# Side-chain edits in an antibody Fv against glutaredoxin

The target is glutaredoxin from Micrococcaceae: MSEHNASTGEPGKSEKPEEPWSTGLVLVTRPDCHLCAEARNVVVRVTDELGTSWSEVSISDHAELLERFAEEVPVLLIDGVQRDFWTIDEGRLRRLLA

The starting Fv, with VH and VL each numbered sequentially, is: VH: QVQLQESGPGLVKPSETLSLTCTVSGFSVSRGAWHWVRQAPGKGLEWLGVILGSGLTKYNTPFTSRLTISVDTSKNQFSLKLSSVTAADTAVYYCARSRGKILDHWGQGTLVTVSS VL: EIVLTQSPDFQSVTPKEKVTITCRASQSISWYLHWYQQKPDQSPKLLIKHASTLESGIPSRFSGSGSGTDFTLTINSLEAEDAATYYCQQSWTSQLTFGQGTKLEIK

Folding the sequences together gives this model.
Amino acid sequence: MSEHNASTGEPGKSEKPEEPWSTGLVLVTRPDCHLCAEARNVVVRVTDELGTSWSEVSISDHAELLERFAEEVPVLLIDGVQRDFWTIDEGRLRRLLA
Amino acid sequence: QVQLQESGPGLVKPSETLSLTCTVSGFSVSRGAWHWVRQAPGKGLEWLGVILGSGLTKYNTPFTSRLTISVDTSKNQFSLKLSSVTAADTAVYYCARSRGKILDHWGQGTLVTVSS
Amino acid sequence: EIVLTQSPDFQSVTPKEKVTITCRASQSISWYLHWYQQKPDQSPKLLIKHASTLESGIPSRFSGSGSGTDFTLTINSLEAEDAATYYCQQSWTSQLTFGQGTKLEIK
């Protein structure tokens, strides 16, 4: 959850923490996934060049992601929105981060 | 049971756009991976592309400039448009669902002939 | 692109014989190889997934084996209804490809 406010009894931010994949560039993967390794290489290459932060989460660690994306991994999320799947297109990723 | 049914014109003129629709029943189109595959007469199967319920697509590389696949969740349908067709695009067109990139349910197929 | 090459292209077979069809991949695809049956004037039907796992409802006379680049579909004791064209398909990449097909006819 955002650390900016969140309090009980007042109108304000939700008490629930935001999921780690709801902001920023996130690569969603699973264990033993050969396409995920290739996708990671693309993300590393682009983010190193552009100076962009990113993170990786596994569907094996999060039941919601397993339910949503099991057939689609690797999945590229930007601010919680799916932008690519299976093979991550480097050119598309550069455009999305521009 | 997931069922898929292709529909659309069986005859298309050269240089025009081939347009087909797949109606899905027994399963929500919003929760799957949906494919088009074609088979020219007497030939093998050729994968054209896939669309997710989210609207994201992947296309077989030679078709990227001519192929558009779209989804209409309100009608539980997904569609194919192939522009600038020639006689080489004459084929039976199948829609299919995948799980794990394996095509476990297929429509019956519809023949599209490209001819003057 | 991963090319799948099937052998033979065509085989005329006698009922109750054992039939073997092969599929060779142009690069390793692990066990990400699947088999389909297409009877005349019908759509393809999934038979085997992940090289060796029989799809629900498929007769036990069908079996698959292999990994890496070399895969085999076997029909033990062929029946007349098995006259069809058989295709392999790889799911190792996001660019799905099929083998060219193997047509079986009953003698």
């Amino acid at each position: 959850m955002s650390e900016h406010n969140a309090s009980t009894g007042e109108p304000g931010k939700s008490e629930k923490p935001e999921e780690p994949w709801s902001t920023g560039l996130v690569l969603v993967t699973r264990p033993d996934c050969h396409l995920c390794a290739e996708a990671r290489n693309v993300v590393v290459r682009v983010t190193d060049e552009l100076g962009t932060s990113w993170s990786e989460v596994s569907i094996s660690d999060h039941a919601e992601l397993l339910e949503r994306f099991a057939e689609e991994v690797p999945v590229l999320l930007i601010d919680g929105v799916q932008r690519d799947f299976w093979t991550i297109d480097e050119g598309r990723l550069r455009r999305l981060l521009a | 049971q997931v069922q898929l049914q292709e529909s659309g014109p069986g005859l298309v003129k050269p240089s025009e756009t081939l347009s087909l629709t797949c109606t899905v029943s027994g399963f929500s189109v919003s929760r799957g991976a949906w494919h088009w595959v074609r088979q020219a007469p007497g030939k093998g199967l050729e994968w054209l592309g896939v669309i997710l319920g989210s609207g994201l697509t992947k296309y077989n590389t030679p078709f990227t400039s001519r192929l558009t696949i779209s989804v209409d969740t309100s009608k539980n349908q997904f569609s194919l448009k192939l522009s600038s067709v020639t006689a080489a695009d004459t084929a039976v067109y199948y829609c299919a669902r995948s799980r794990g990139k394996i095509l476990d349910h297929w429509g019956q197929g519809t023949l599209v002939t490209v001819s003057s | 692109e991963i090319v799948l090459t099937q052998s033979p292209d065509f085989q005329s077979v006698t009922p109750k014989e054992k039939v073997t069809i092969t599929c060779r991949a142009s690069q390793s695809i692990s066990w990400y190889l699947h088999w389909y049956q297409q009877k005349p004037d019908q759509s393809p039907k999934l038979l085997i997934k992940h090289a060796s796992t029989l799809e629900s409802g498929i007769p036990s006379r069908f079996s698959g084996s292999g990994s890496g680049t070399d895969f085999t579909l076997t029909i033990n004791s062929l029946e007349a209804e098995d006259a069809a064209t058989y295709y392999c398909q790889q799911s190792w990449t996001s660019q799905l490809t099929f083998g060219q097909g193997t047509k079986l006819e009953i003698k």

Every structure and binding outcome here is computed, and none has been measured.

1. The first candidate carries VH L52A and VH R99S, and its predicted binding is weaker than that of the starting Fv, which remains the baseline. In CDR-H2, alanine still touches target E72 and F85, though it offers less nonpolar surface than leucine. In CDR-H3, serine gives up arginine's packing and salt bridge with target E71. Either edit could be responsible.

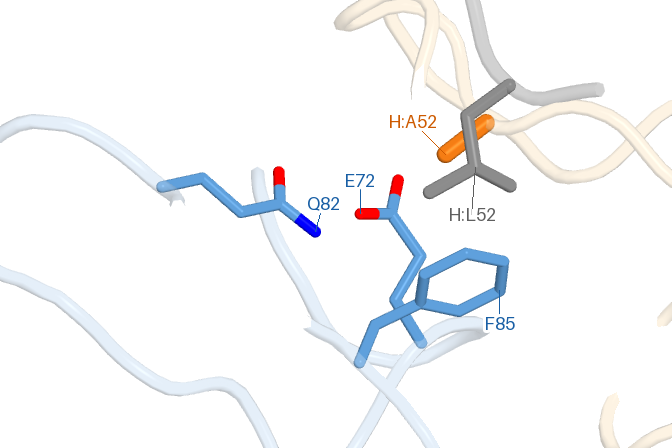
VH L52A is shown with target E72, Q82 and F85, with the old side chain gray, the new one orange and the target residues blue. In every panel, a dashed line is a polar contact in that particular model; only those that persist from model to model count as bonds in the text.

2. Combining VH S54N with VH D104V gives a better predicted binder, which becomes the baseline. Serine in CDR-H2 only grazes target Q82, whereas the longer asparagine forms a hydrogen bond with it. VH position 104, in CDR-H3, makes no lasting target contact as either aspartate or valine. The new bond is a plausible cause, but an indirect effect of valine cannot be excluded.

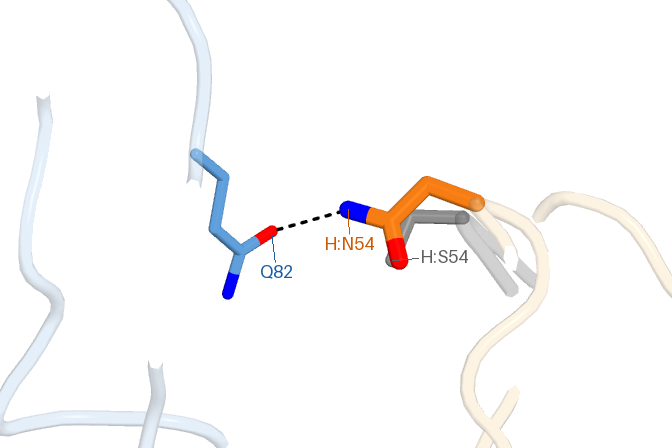
VH S54N is shown beside target Q82.

3. With VH T57Y and VL W92V, the modelled interaction gets weaker. Tryptophan in CDR-L3 lies against target H34 and hydrogen-bonds to it through the backbone. Valine keeps only the packing, perhaps because its branched side chain shifts the loop. VH position 57 stays peripheral, brushing target F85 and losing a faint contact with target R92.

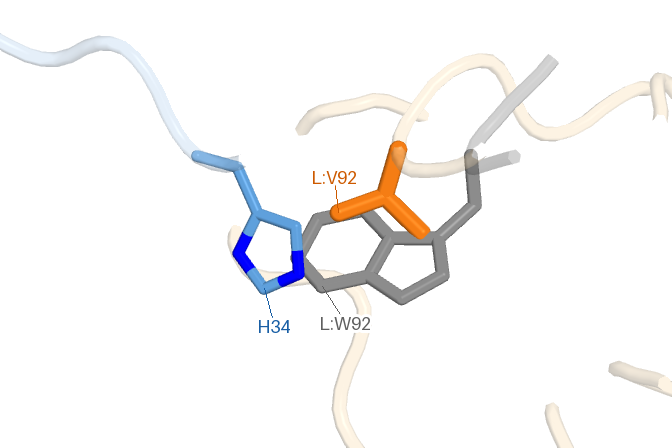
VL W92V appears with target H34.

4. The pair VH L52H and VH R99Y is expected to reduce affinity greatly. In the baseline, leucine rests against target E72 and F85, and arginine pairs with target E71. The candidate cannot be placed reliably on the target, so its contacts are unknown. Rigid rings may fit poorly where these more flexible side chains sit.

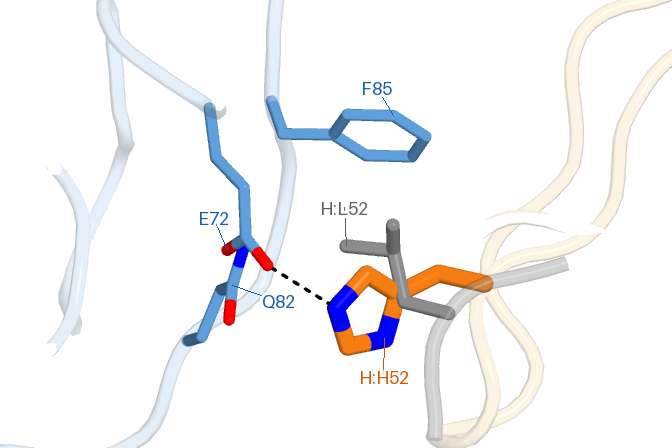
VH L52H is drawn with target E72, Q82 and F85.

5. Introducing VH K58F and VH G100K makes a far poorer predicted binder. VH K58, in CDR-H2, forms a salt bridge with target D84, hydrogen-bonds to the target backbone at F85 and T87, and packs against F85. Phenylalanine has neither charge nor a side-chain donor, and retains only a glancing contact with target F85. New hydrogen bonds, from the VH K100 backbone to target E71 and from VL S94 to the target T87 backbone, apparently fail to compensate.

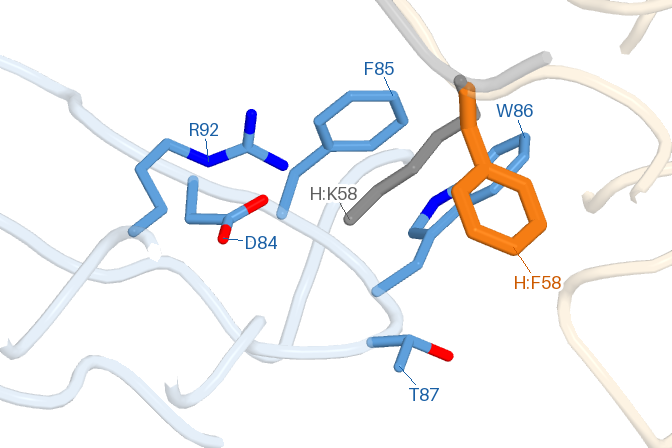
VH K58F is shown among target D84, F85, W86, T87 and R92.

6. The edits VH K101L and VL S94P are predicted to stabilize the complex, and both join the baseline. Leucine in CDR-H3 covers target W86 as lysine does, but without a charge. Proline in CDR-L3 gives up serine's hydrogen bond to target T87 and extends its packing from target W86 to L35 and T87. VH A33 now also meets target W86, while VL Y32 and the VL S91 backbone gain hydrogen bonds to target H34. A snugger nonpolar enclosure of the tryptophan probably helps, although neither edit can be credited alone.

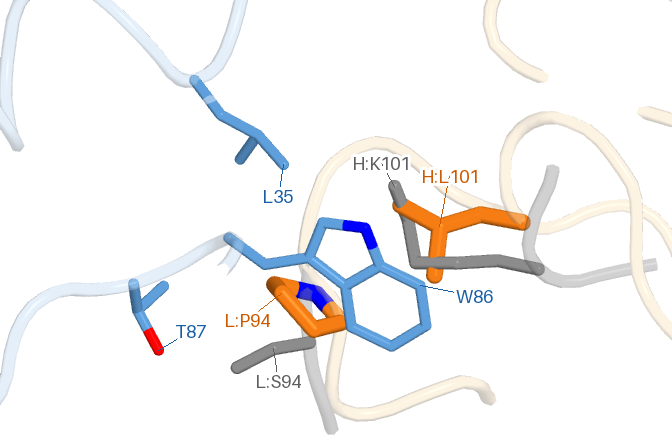
VL S94P and VH K101L appear with target L35, W86 and T87.

7. On its own, VL W92Y leaves predicted binding about the same, and the baseline keeps tryptophan. Tyrosine preserves both the packing and the backbone hydrogen bond with target H34, suggesting that either large aromatic side chain can serve here.

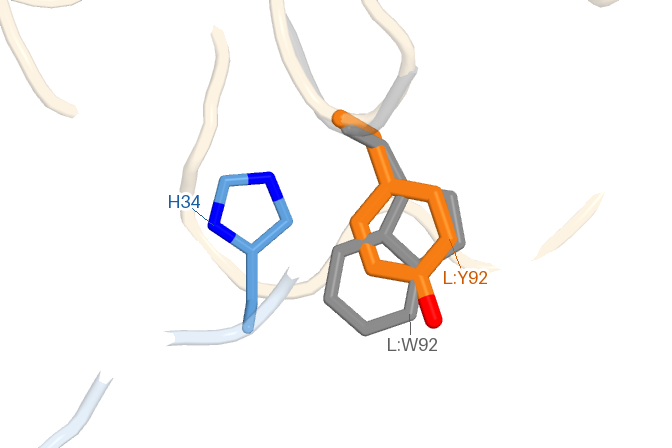
VL W92Y is shown beside target H34.

8. The edit VH A33S has little effect on the modelled interaction and is not retained. Alanine in CDR-H1 packs against target W86, whereas the more polar serine hardly meets it. The contact made by so small a side chain probably contributes little.

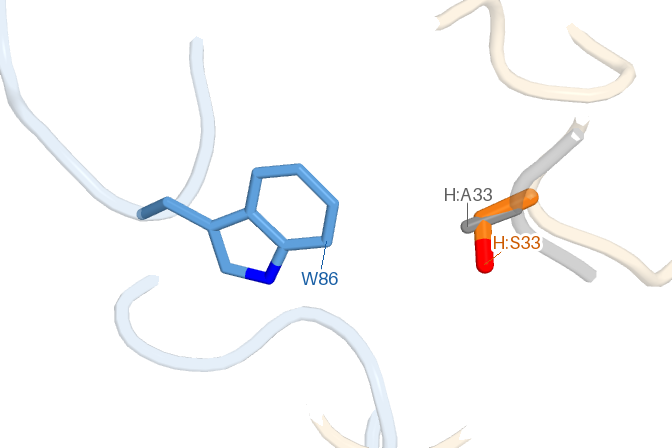
VH A33S is drawn with target W86.

9. Together, VH K58Y and VH G100D are predicted to destabilize the complex severely. Tyrosine leans on target T87 but loses lysine's salt bridge to target D84 and its bonds to the target backbone. Packing also disappears between VH V50 and target F85, and between VL P94 and target T87. Aspartate gains a salt bridge to target R30 and a backbone hydrogen bond to target E71. As in candidate 5, new contacts seem unable to replace the lysine network, though both candidates also remove the glycine.

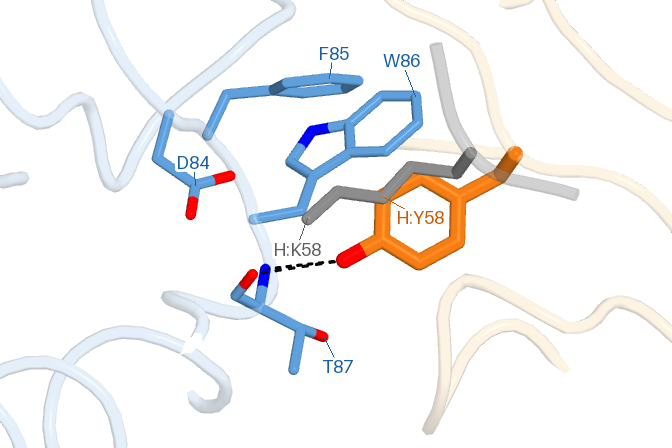
VH K58Y appears with target D84, F85, W86 and T87.

10. After VH L101M, expected affinity is essentially unchanged, so leucine stays. Methionine maintains the contact with target W86 and reaches target L35, while VH L56 picks up packing against target D84. Additional contacts need not make a better predicted binder.

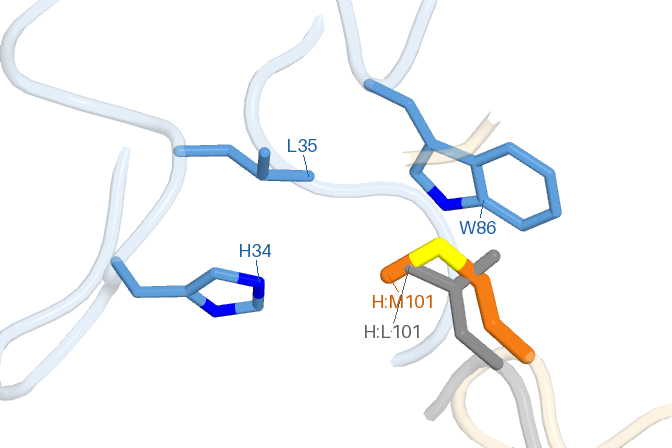
VH L101M is shown with target H34, L35 and W86.

11. The candidate with VH S98R alone is a poorer predicted binder. Serine in CDR-H3 scarcely reaches target E71 and W86. Arginine packs against W86, but other packing is lost: VH L101 with target W86, VH R99 with target E71, and VH V50 with target F85. The long side chain appears to make its contact by displacing its neighbors.

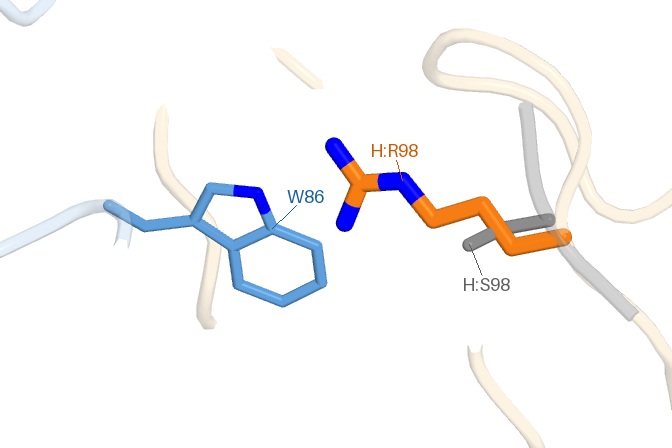
VH S98R is drawn beside target W86.

12. When VH L56Y accompanies VH L101I, predicted binding is much weaker. VH L56, in CDR-H2, lies along the target strand at Q82, R83 and F85. Tyrosine keeps the last two contacts and exchanges packing against Q82 for a hydrogen bond to its backbone. Isoleucine still touches target W86. These modest differences do not explain so large a decline.

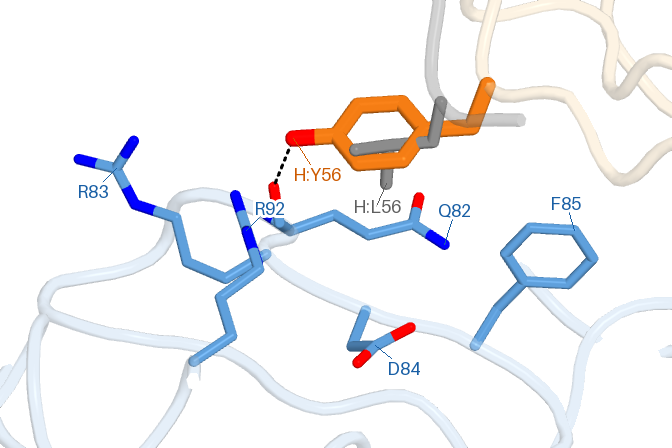
VH L56Y appears with target Q82, R83, D84, F85 and R92.

13. Pairing VH S98R with VL Y32F is expected to reduce affinity. Arginine again reaches target W86, this time as VH A33, V50 and R99 lose their packing. Phenylalanine in CDR-L1 stays against target H34 but, lacking tyrosine's hydroxyl, no longer hydrogen-bonds to it. Because VH S98R is unfavorable by itself, the cost of that bond remains uncertain.

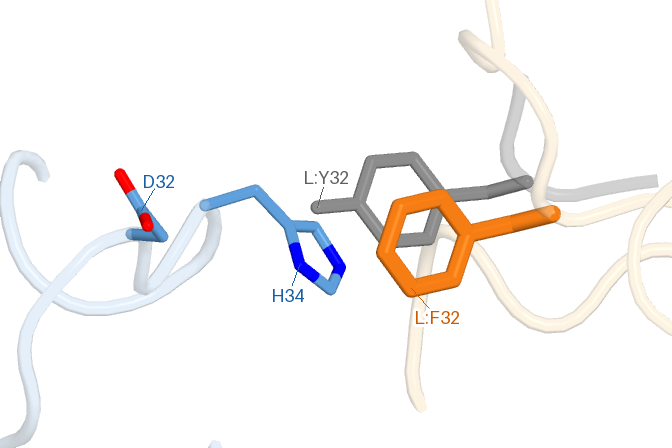
VL Y32F is shown with target D32 and H34.

14. With VH L56Q and VL W92H, the modelled interaction gets far weaker. Glutamine holds on to target Q82 and F85 but loses R83. Histidine keeps the backbone hydrogen bond to target H34 without tryptophan's packing. VL Y32 also loses its bond to target H34, and VH V50 its contact with target F85. Thinner nonpolar coverage at both sites may account for the result.

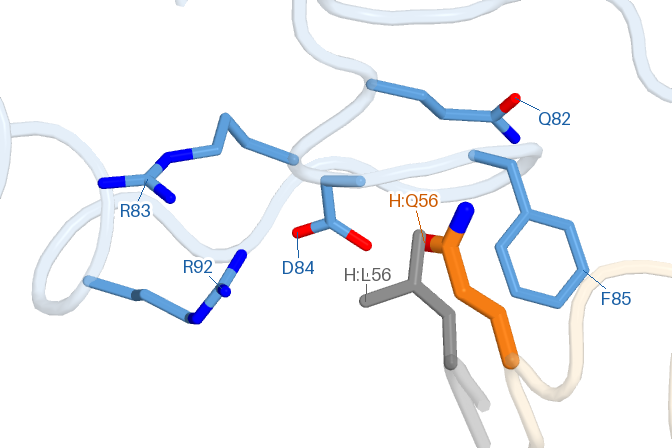
VH L56Q is drawn among target Q82, R83, D84, F85 and R92.

15. The single edit VH A33I is expected to enhance affinity, and it enters the baseline. Isoleucine keeps alanine's contact with target W86 and extends to target E71, probably filling space that alanine and serine leave open. The gain comes even though VH V50 stops packing against target F85 and the VL S91 backbone loses its bond to target H34, so neither contact appears essential.

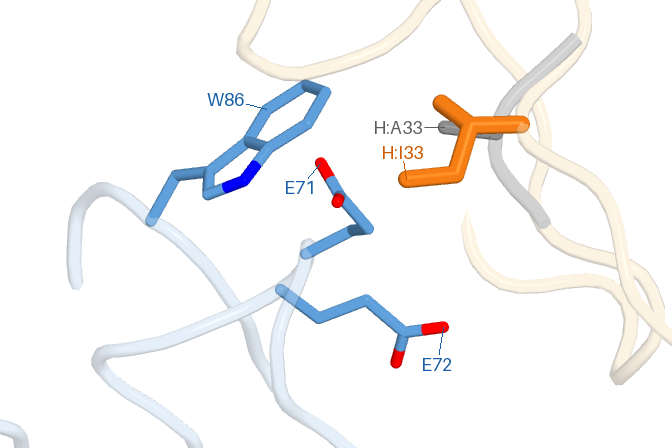
VH A33I appears with target E71, E72 and W86.

16. A candidate bearing VH L101M and VL S91K is a much poorer predicted binder. In the baseline, leucine covers target W86 and the CDR-L3 serine only skims target H34. No trustworthy arrangement of the edited complex emerges. Since methionine is tolerated in candidate 10, on an earlier baseline, the likelier cause is the long, charged lysine in place of a small serine.

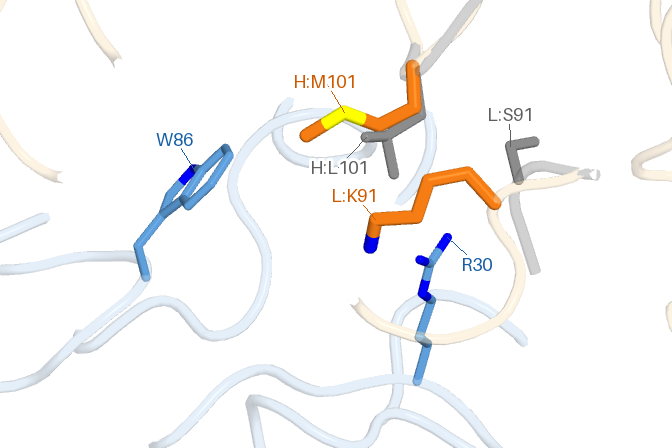
VH L101M and VL S91K are shown with target R30 and W86, with the old binder overlaid on the new pose.

17. Making VH G100E neither strengthens nor weakens predicted binding appreciably, and glycine is kept. Both residues hydrogen-bond to target E71 through their backbone, which may explain why an added side chain, even an acidic one, matters little.

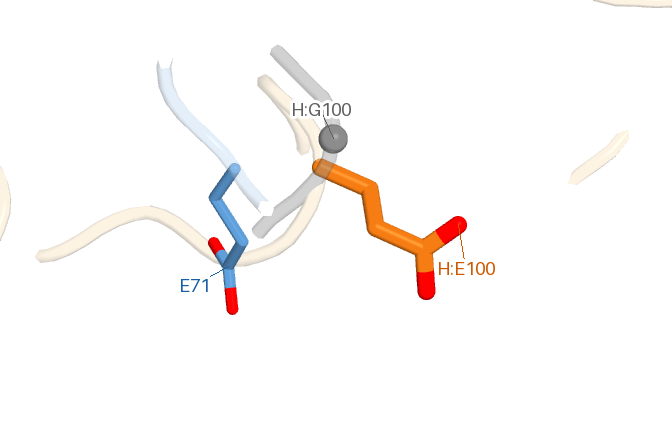
VH G100E is drawn beside target E71.

18. The combination of VH R99K and VL E55Q gives a comparable predicted binder, leaving the baseline unchanged. Lysine keeps the positive charge but loses arginine's salt bridge, making only slight contact with target E71. VL position 55, in CDR-L2, has no persistent target contact before or after. Unless the two edits offset each other, the salt bridge seems dispensable, which casts suspicion on the VH L52 edits in candidates 1 and 4.

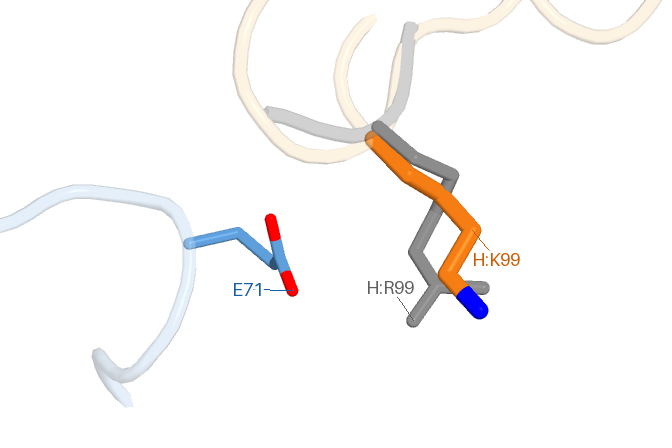
VH R99K appears with target E71.

The best design overall is candidate 15, which carries VH A33I, S54N, K101L and D104V together with VL S94P. Its predicted binding is far stronger than that of the starting Fv, and its interface is modelled with confidence.

Its sequence is: VH: QVQLQESGPGLVKPSETLSLTCTVSGFSVSRGIWHWVRQAPGKGLEWLGVILGNGLTKYNTPFTSRLTISVDTSKNQFSLKLSSVTAADTAVYYCARSRGLILVHWGQGTLVTVSS VL: EIVLTQSPDFQSVTPKEKVTITCRASQSISWYLHWYQQKPDQSPKLLIKHASTLESGIPSRFSGSGSGTDFTLTINSLEAEDAATYYCQQSWTPQLTFGQGTKLEIK

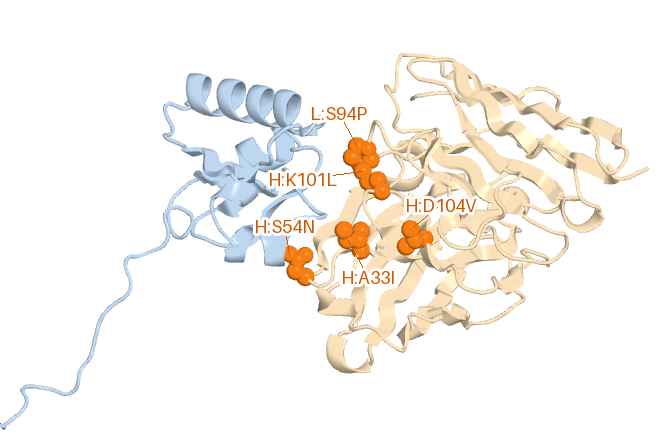
The whole final complex is shown with the target pale blue, the binder pale orange and the side chains that differ from the start as orange spheres.

The predictions favor a nonpolar surround for target W86, supplied by VH I33, V50 and L101 and by VL P94, with methionine also acceptable at VH 101. Along the target strand from Q82 to F85, they favor leucine at VH 52 and 56, a hydrogen-bonding asparagine at VH 54, and especially lysine at VH 58, which engages both target D84 and the nearby backbone. At target H34, they favor tryptophan or tyrosine at VL 92, supported by VL Y32. Many of these preferences rest on paired edits and are less certain than the one for VH I33.

Near target E71 the models are more permissive, accepting arginine or lysine at VH 99 and glycine or glutamate at VH 100. They disfavor aromatic replacements for VH K58, as well as long basic side chains at VH 98 and probably VL 91. Filling space beside target W86 improves predicted binding most clearly when the surrounding side chains keep their own hold on that ring.